A tyrosine on one of the target's helices sits at the heart of this binding site, where the starting binder meets it with leucine and valine side chains. The target is a histidine kinase/HSP90-like ATPase domain-containing protein from Catellatospora methionotrophica, and the design is a 63-residue minibinder. All structures and binding effects here are computed, not measured.

Target sequence: MSSANLQFSVPAGGQGVRAARDAISAAVRQWGFTDPGWVYEICAVTTELVNNAVCHGGGCRGVALSADDASVTVHVTDSSPAEPRQRPGAYGLAIVAAFARAFDTTRLPAGKRVWATMRPCPAIRA

Starting binder: MSDEQLQRLIDLLEDGPYSIPQIEKKGERVVERLRERGLVSEEMIEKFKRMHAELLARKRRAQ

Co-folded model of the target and the binder:
């Protein structure tokens, strides 16, 4: 079993959110996570996490994916040092909670990281 | 949950490489997911359903 990783930065604004979504979709398909419903769900989660970072977190410093045998975790890091500015849960976490198996936030010296682990992708082999 | 969040779910269906039947099925799946966790009011779920129906109607007119 091998793991896969992707990391990239996005610019501010709605174009950055679309770019992140498209990059995530391409990467997970390349890694063999191809169930269309599952891909929609990780794209929805990514969109919400990146939108929150761009619109409410002072900008998105980076998006990372880590993959294991069955699923993918999305990590989004923003530039706002740990301050919950607009009640981030109210802006995006309902969608993240609906589609992700687990999610949480980690404070960082120069911002925060939100991560969301997706439910297992159907039709994935170990 | 906000109207902007609902619109983003709809935009994802519209921008994706999905046929009209696939958009219909995926929208129904979104409703199931939003209800499953109990974190979204029925009012917001019904608003999503209206927006989904409007998307389908626009797509069908454009065929």
């Amino acid at each position: 079993m091998s793991s896969a990783n992707l990391q990239f930065s996005v610019p501010a604004g709605g174009q950055g959110v679309r770019a992140a979504r498209d990059a995530i979709s391409a990467a997970v398909r390349q890694w063999g996570f191809t169930d269309p419903g599952w891909v929609y769900e990780i794209c929805a989660v990514t969109t919400e996490l990146v939108n929150n970072a761009v619109c409410h977190g002072g900008g998105c410093r980076g998006v990372a994916l880590s993959a294991d045998d069955a699923s993918v975790t999305v990590h989004v890091t923003d530039s706002s040092p740990a301050e919950p500015r607009q009640r981030p849960g109210a802006y995006g976490l309902a969608i993240v909670a609906a589609f992700a198996r687990a999610f949480d936030t980690t404070r960082l010296p120069a911002g925060k990281r939100v991560w969301a682990t997706m439910r297992p992708c159907p039709a994935i082999r170990a | 949950m906000s109207d902007e969040q609902l619109q983003r779910l709809i935009d994802l269906l519209e921008d994706g490489p999905y046929s009209i039947p696939q958009i219909e099925k995926k929208g129904e799946r979104v409703v199931e997911r939003l209800r499953e966790r109990g974190l979204v009011s029925e009012e917001m779920i019904e608003k999503f359903k209206r927006m989904h129906a409007e998307l389908l109607a626009r797509k069908r007119r454009a065929q």

The tyrosine is target Y40. Binder helix 1 reaches it with L9, L12 and L13, and helix 2 with V30. Target I95 and F99 offer more hydrophobic surface, while binder R8, D15, R33 and E36 form salt bridges. Each mutant is built on and compared with the reference, the best binder so far.

## R8S and L12Y

R8S with L12Y is predicted to be on par with the reference. In helix 1, R8 pairs with target E48 and lies against T47 and N51, whereas serine only grazes target I95. L12 rests on target R21, Y40, C43 and A44; tyrosine keeps Y40 and A44 and reaches I95 and F99. The binder docks differently, which may offset the lost contacts. Neither mutation is kept.

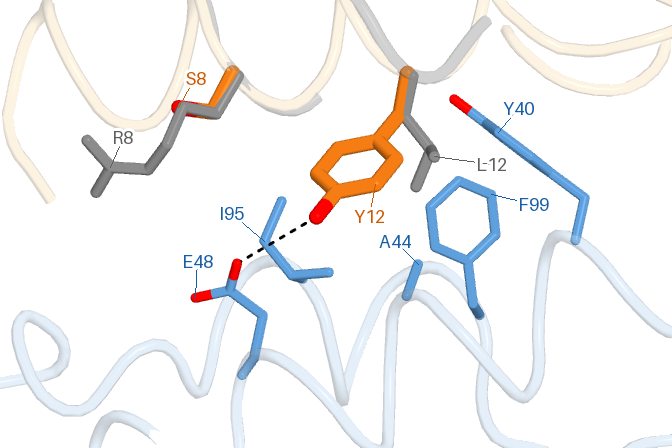
R8S and L12Y near target Y40, A44, E48, I95 and F99, with old side chains gray, new ones orange and target residues blue. In every panel, a dashed line is a polar contact in that particular model; the text goes by what most predictions agree on, which may be fewer bonds.

## L9K and R37F

The computed outcome of L9K with R37F is a loss of binding. Lysine still meets target I95, but position 9 loses its backbone hydrogen bond to target Y40. Binder loop residue 37 trades a hydrogen bond to the backbone of target A97 for contact with F103, in a different pose. Charge beside a hydrophobic patch may be costly, though either mutation could be responsible. The reference stands.

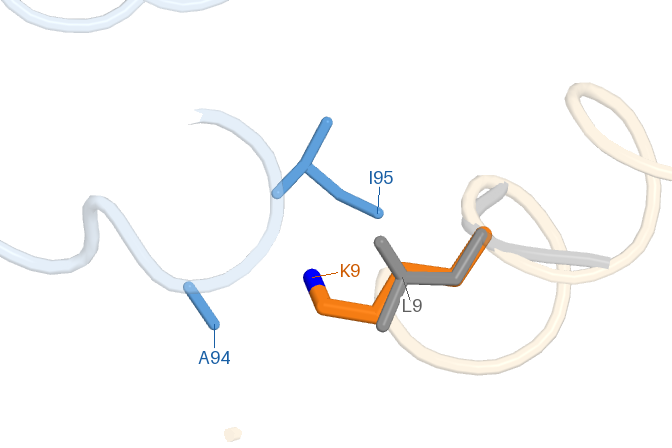
L9K beside target A94 and I95.

## P17F

P17F is predicted to enhance affinity. Neither proline nor phenylalanine at this loop position holds a lasting contact with the target, so contacts do not explain the gain. Removing proline might relax the backbone after helix 1. This mutant becomes the reference.

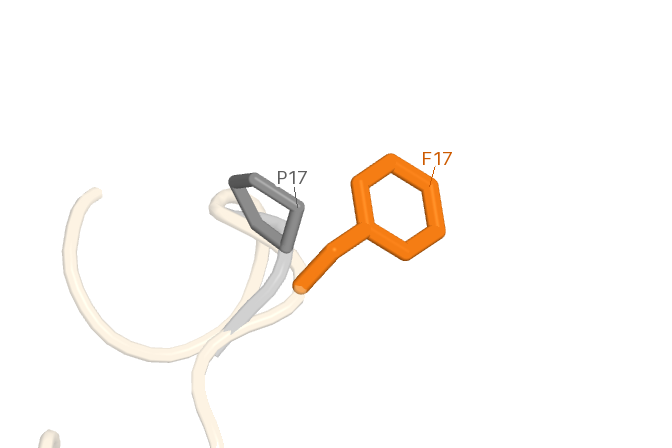
P17F, with no target residue close enough to draw.

## R29K

Against the target, the R29K form is expected to perform about as well as the reference. Both side chains are positive, and both only brush target E41 from helix 2, so little seems at stake. The binder keeps R29.

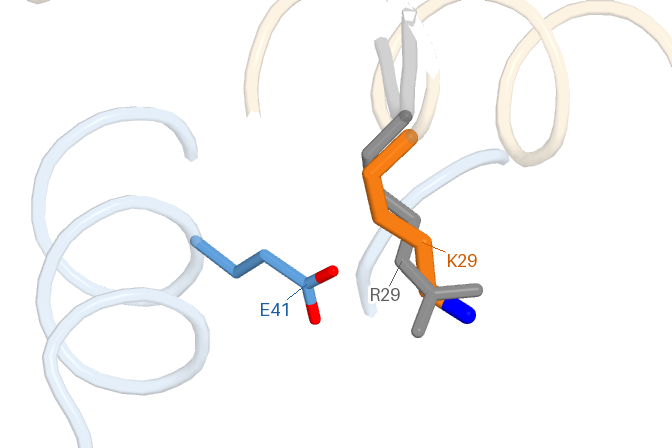
R29K near target E41.

## R8K and L39H

For R8K with L39H, predicted affinity declines sharply. In the reference, R8 pairs with target E48, and loop residue L39 skims target A97. The mutant cannot be placed reliably, leaving its contacts unknown. Lysine keeps the charge but may miss arginine's reach, although the histidine's effect cannot be separated out. Both are dropped.

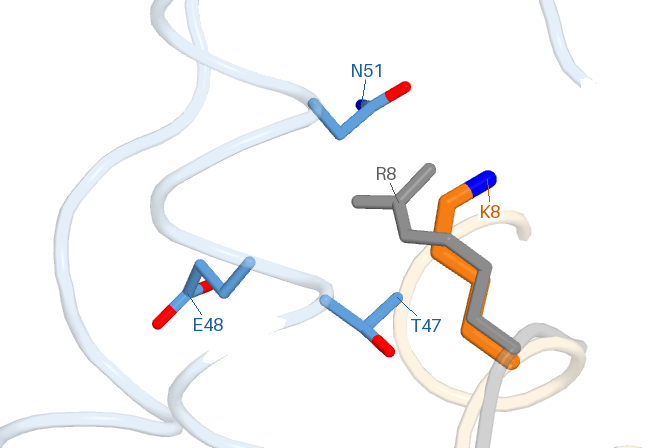
R8K with target T47, E48 and N51.

## L12G and L13V

There is reason to expect that L12G with L13V makes binding much weaker. Both leucines cover target Y40, and no dependable pose emerges without them. Glycine removes a side chain, valine shortens one, and both favor helices less than leucine, so packing and helix stability may suffer together. The reference is unchanged.

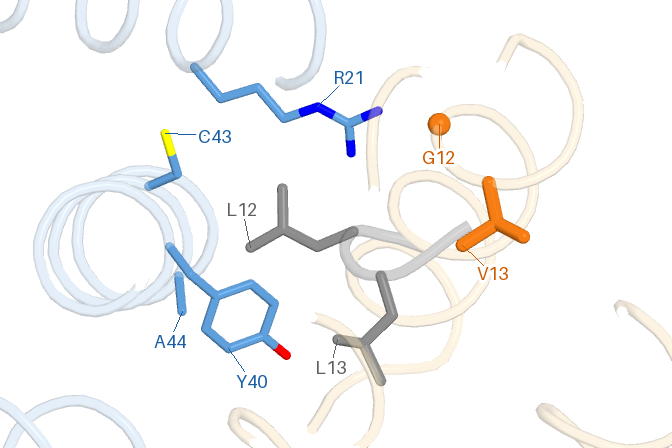
L12G and L13V overlaid on the reference, by target R21, Y40, C43 and A44.

## R8H and L12Y

R8H with L12Y gives a far poorer predicted binder. It replaces the partner of target E48 and the leucine lying on target C43 and A44, and the resulting pose is uncertain. L12Y is tolerated alongside R8S in another docking arrangement, which histidine, or the F17 now in the binder, may disfavor. Neither mutation carries forward.

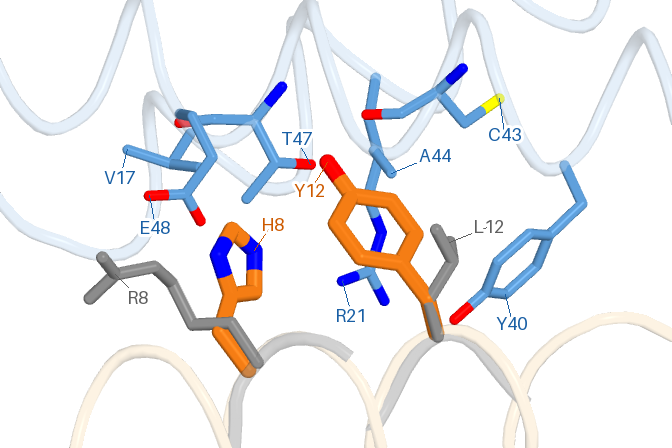
R8H and L12Y overlaid on the reference, by target R21, Y40, C43, A44 and E48.

## Q5Y and R33K

The modelled outcome of Q5Y with R33K is weaker binding. In helix 1, tyrosine gives up Q5's hydrogen bond to target E48, keeps I95 and adds Y91. In helix 2, lysine loses R33's salt bridge to target E41 and settles against A98 and F99. The pose shifts, parting binder M1, V30 and E36 from target I95, F99 and R119, respectively. These scattered losses may outweigh the new packing, and the reference stays.

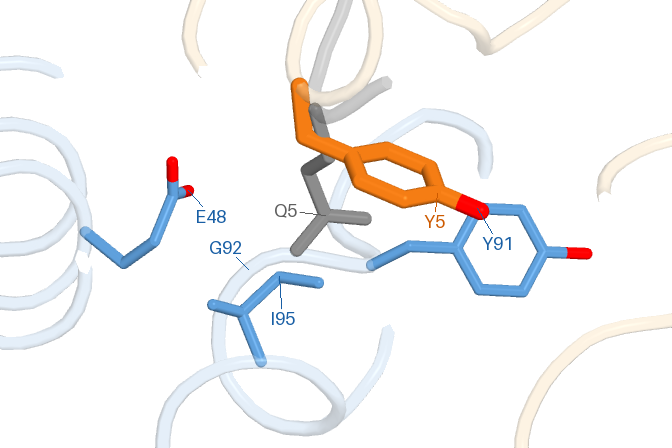
Q5Y among target E48, Y91, G92 and I95.

## L9I and L13E

L9I with L13E is predicted to lower affinity greatly. In the reference, L9 lies against target I95 and F99, and L13 against target Y40; the mutant has no trustworthy placement. Glutamate probably suits the aromatic ring poorly, and beta-branched isoleucine may fit helix 1 less well. The pair is discarded.

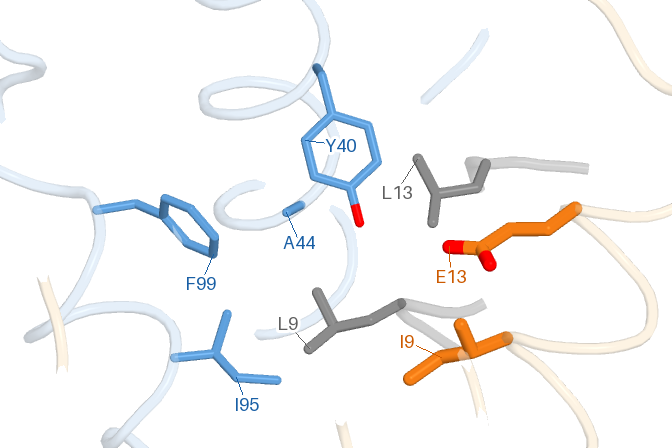
L9I and L13E overlaid on the reference, by target Y40, A44, I95 and F99.

## K26Q and L39E

The K26Q and L39E form is computed to perform far better than the reference. In helix 2, residue 26 moves from target P36 to Y40, and binder L9 gains packing against that ring too. Glutamate at 39, like leucine, hardly reaches target A97. Binder E36 loses its salt bridge to target R119, and binder R37 its hydrogen bond to target A100. Better coverage of the tyrosine may explain the gain, but neither mutation is tested alone. Both enter the reference.

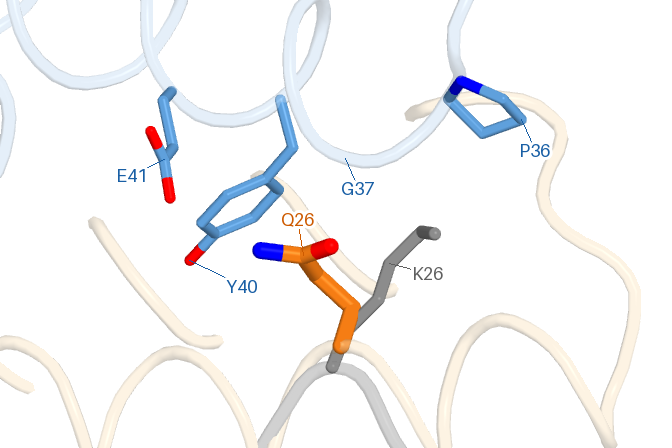
K26Q near target P36, G37, Y40 and E41.

## L9D

For L9D, modelled affinity falls steeply. Leucine spans target Y40, I95 and F99, whereas aspartate only grazes target H56, G89 and Y91 in a different pose. This single mutation suggests that the hydrophobic patch cannot accommodate a short, charged side chain, which is costly to strip of water. L9 stays.

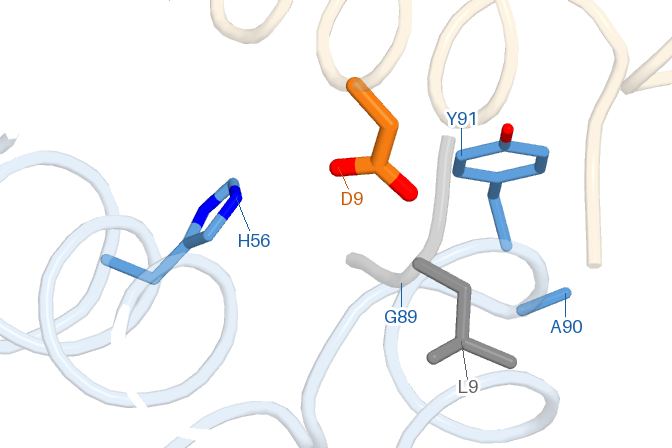
L9D with target H56, G89, A90 and Y91.

## G16M and I23L

G16M with I23L is expected to make binding stronger. At the end of helix 1, methionine reaches target V39 and Y40, where glycine has no stable contact. Neighboring binder F17 now rests on target P36 and Y40, and binder E36 regains target R119. Residue 23 in helix 2 stays off the interface. The wider hydrophobic cover is a plausible cause, though I23L could help through the fold. Both are carried forward.

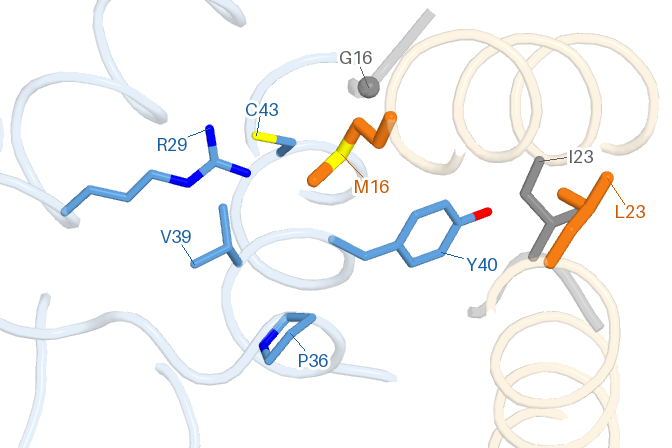
G16M and I23L with target P36, V39, Y40 and C43.

## Y18M

Y18M is predicted to bind much like the reference. Neither side chain at this loop position engages the target steadily, consistent with the flat result. Binder M1 picks up target A94 without evident benefit, and Y18 is retained.

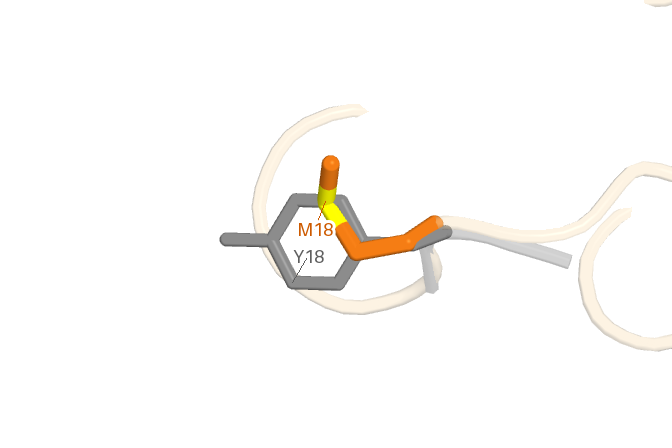
Y18M, with no target residue near enough to show.

## R33I

The computed outcome of R33I is no real change in binding. Isoleucine still touches target E41 and F99 and adds A98. The salt bridge to E41 goes, as does that between binder E36 and target R119. Extra packing and relief of the repulsion between binder R33 and target R119 may compensate. The reference keeps R33.

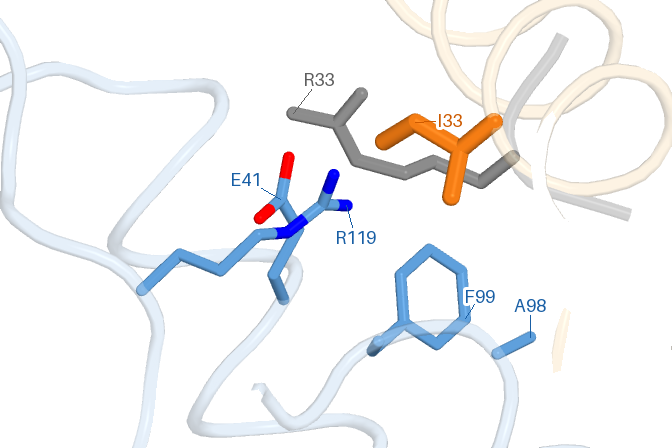
R33I among target E41, A98, F99 and R119.

## M1T and R29K

M1T with R29K is modelled as affinity-lowering. Threonine at the binder's N-terminus loses methionine's contact with target I95. Binder R29 by now forms salt bridges with target D35 and E41, while lysine scarcely reaches D35. The earlier neutral result for R29K comes from a reference without those bridges, so either mutation may contribute here. Neither is kept.

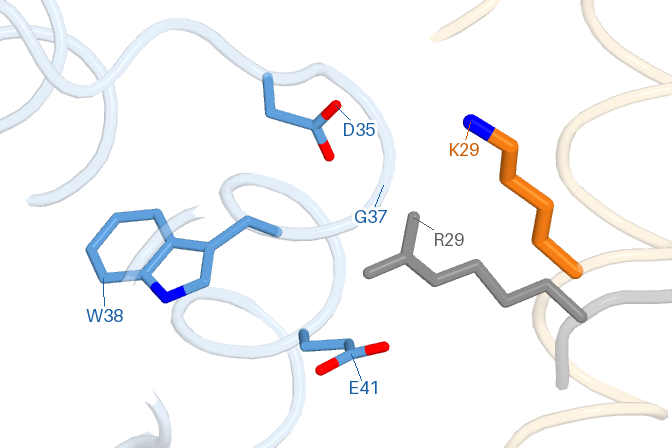
R29K near target D35, G37, W38 and E41.

## L12Y and L13M

The L12Y and L13M form is predicted to perform far worse than the reference. Tyrosine retains target R21, Y40 and C43 but loses A44, and methionine still meets target Y40. The bulkier ring may fit poorly in this pose, but such modest contact changes do not explain the size of the drop. Both leucines stay.

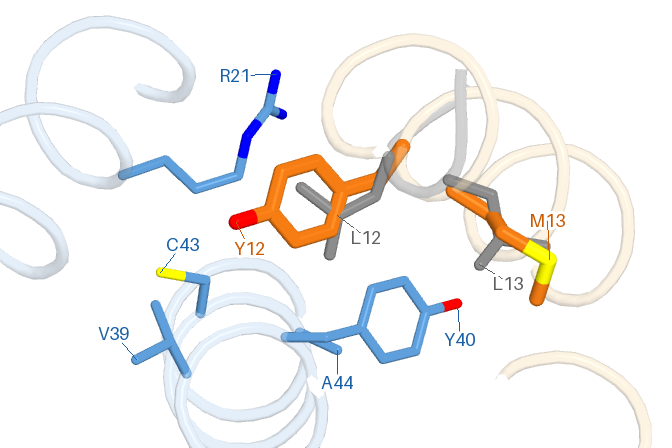
L12Y and L13M with target R21, V39, Y40, C43 and A44.

## The resulting design

The best design carries G16M, P17F, I23L, K26Q and L39E. It is predicted to bind far better than the starting binder, with a confidently modelled interface.

Final binder: MSDEQLQRLIDLLEDMFYSIPQLEKQGERVVERLRERGEVSEEMIEKFKRMHAELLARKRRAQ

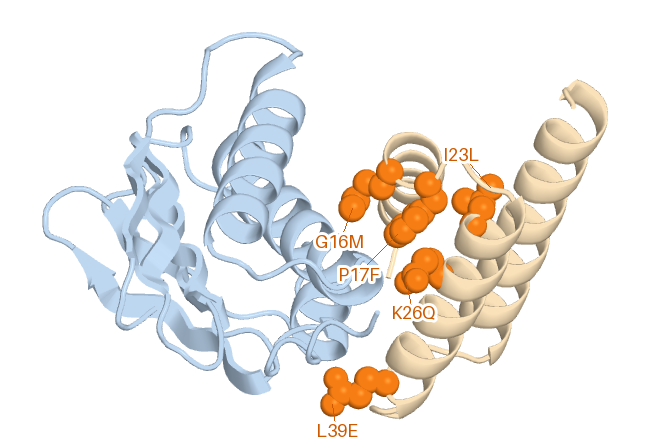
The final complex, with the target pale blue, the binder pale orange and side chains that differ from the start as orange spheres.

The predictions favor hydrophobic cover over target Y40, extending to I95 and F99. On the binder, that means leucines at 9, 12 and 13, supported by M1, V30 and large nonpolar side chains at 16 and 17. They also favor binder Q26 and E39 together, although neither is a steady contact in the final complex.

Around this core, the favored design matches charges: binder R8 with target E48, binder D15 with target R18 and R21, binder R29 with target D35 and E41, and binder E36 with target R119. Binder position 33 accepts arginine or isoleucine. The clearest thing to avoid is charge at position 9, especially aspartate. Paired mutations also argue, less directly, against resizing L12, replacing L13 or shortening M1.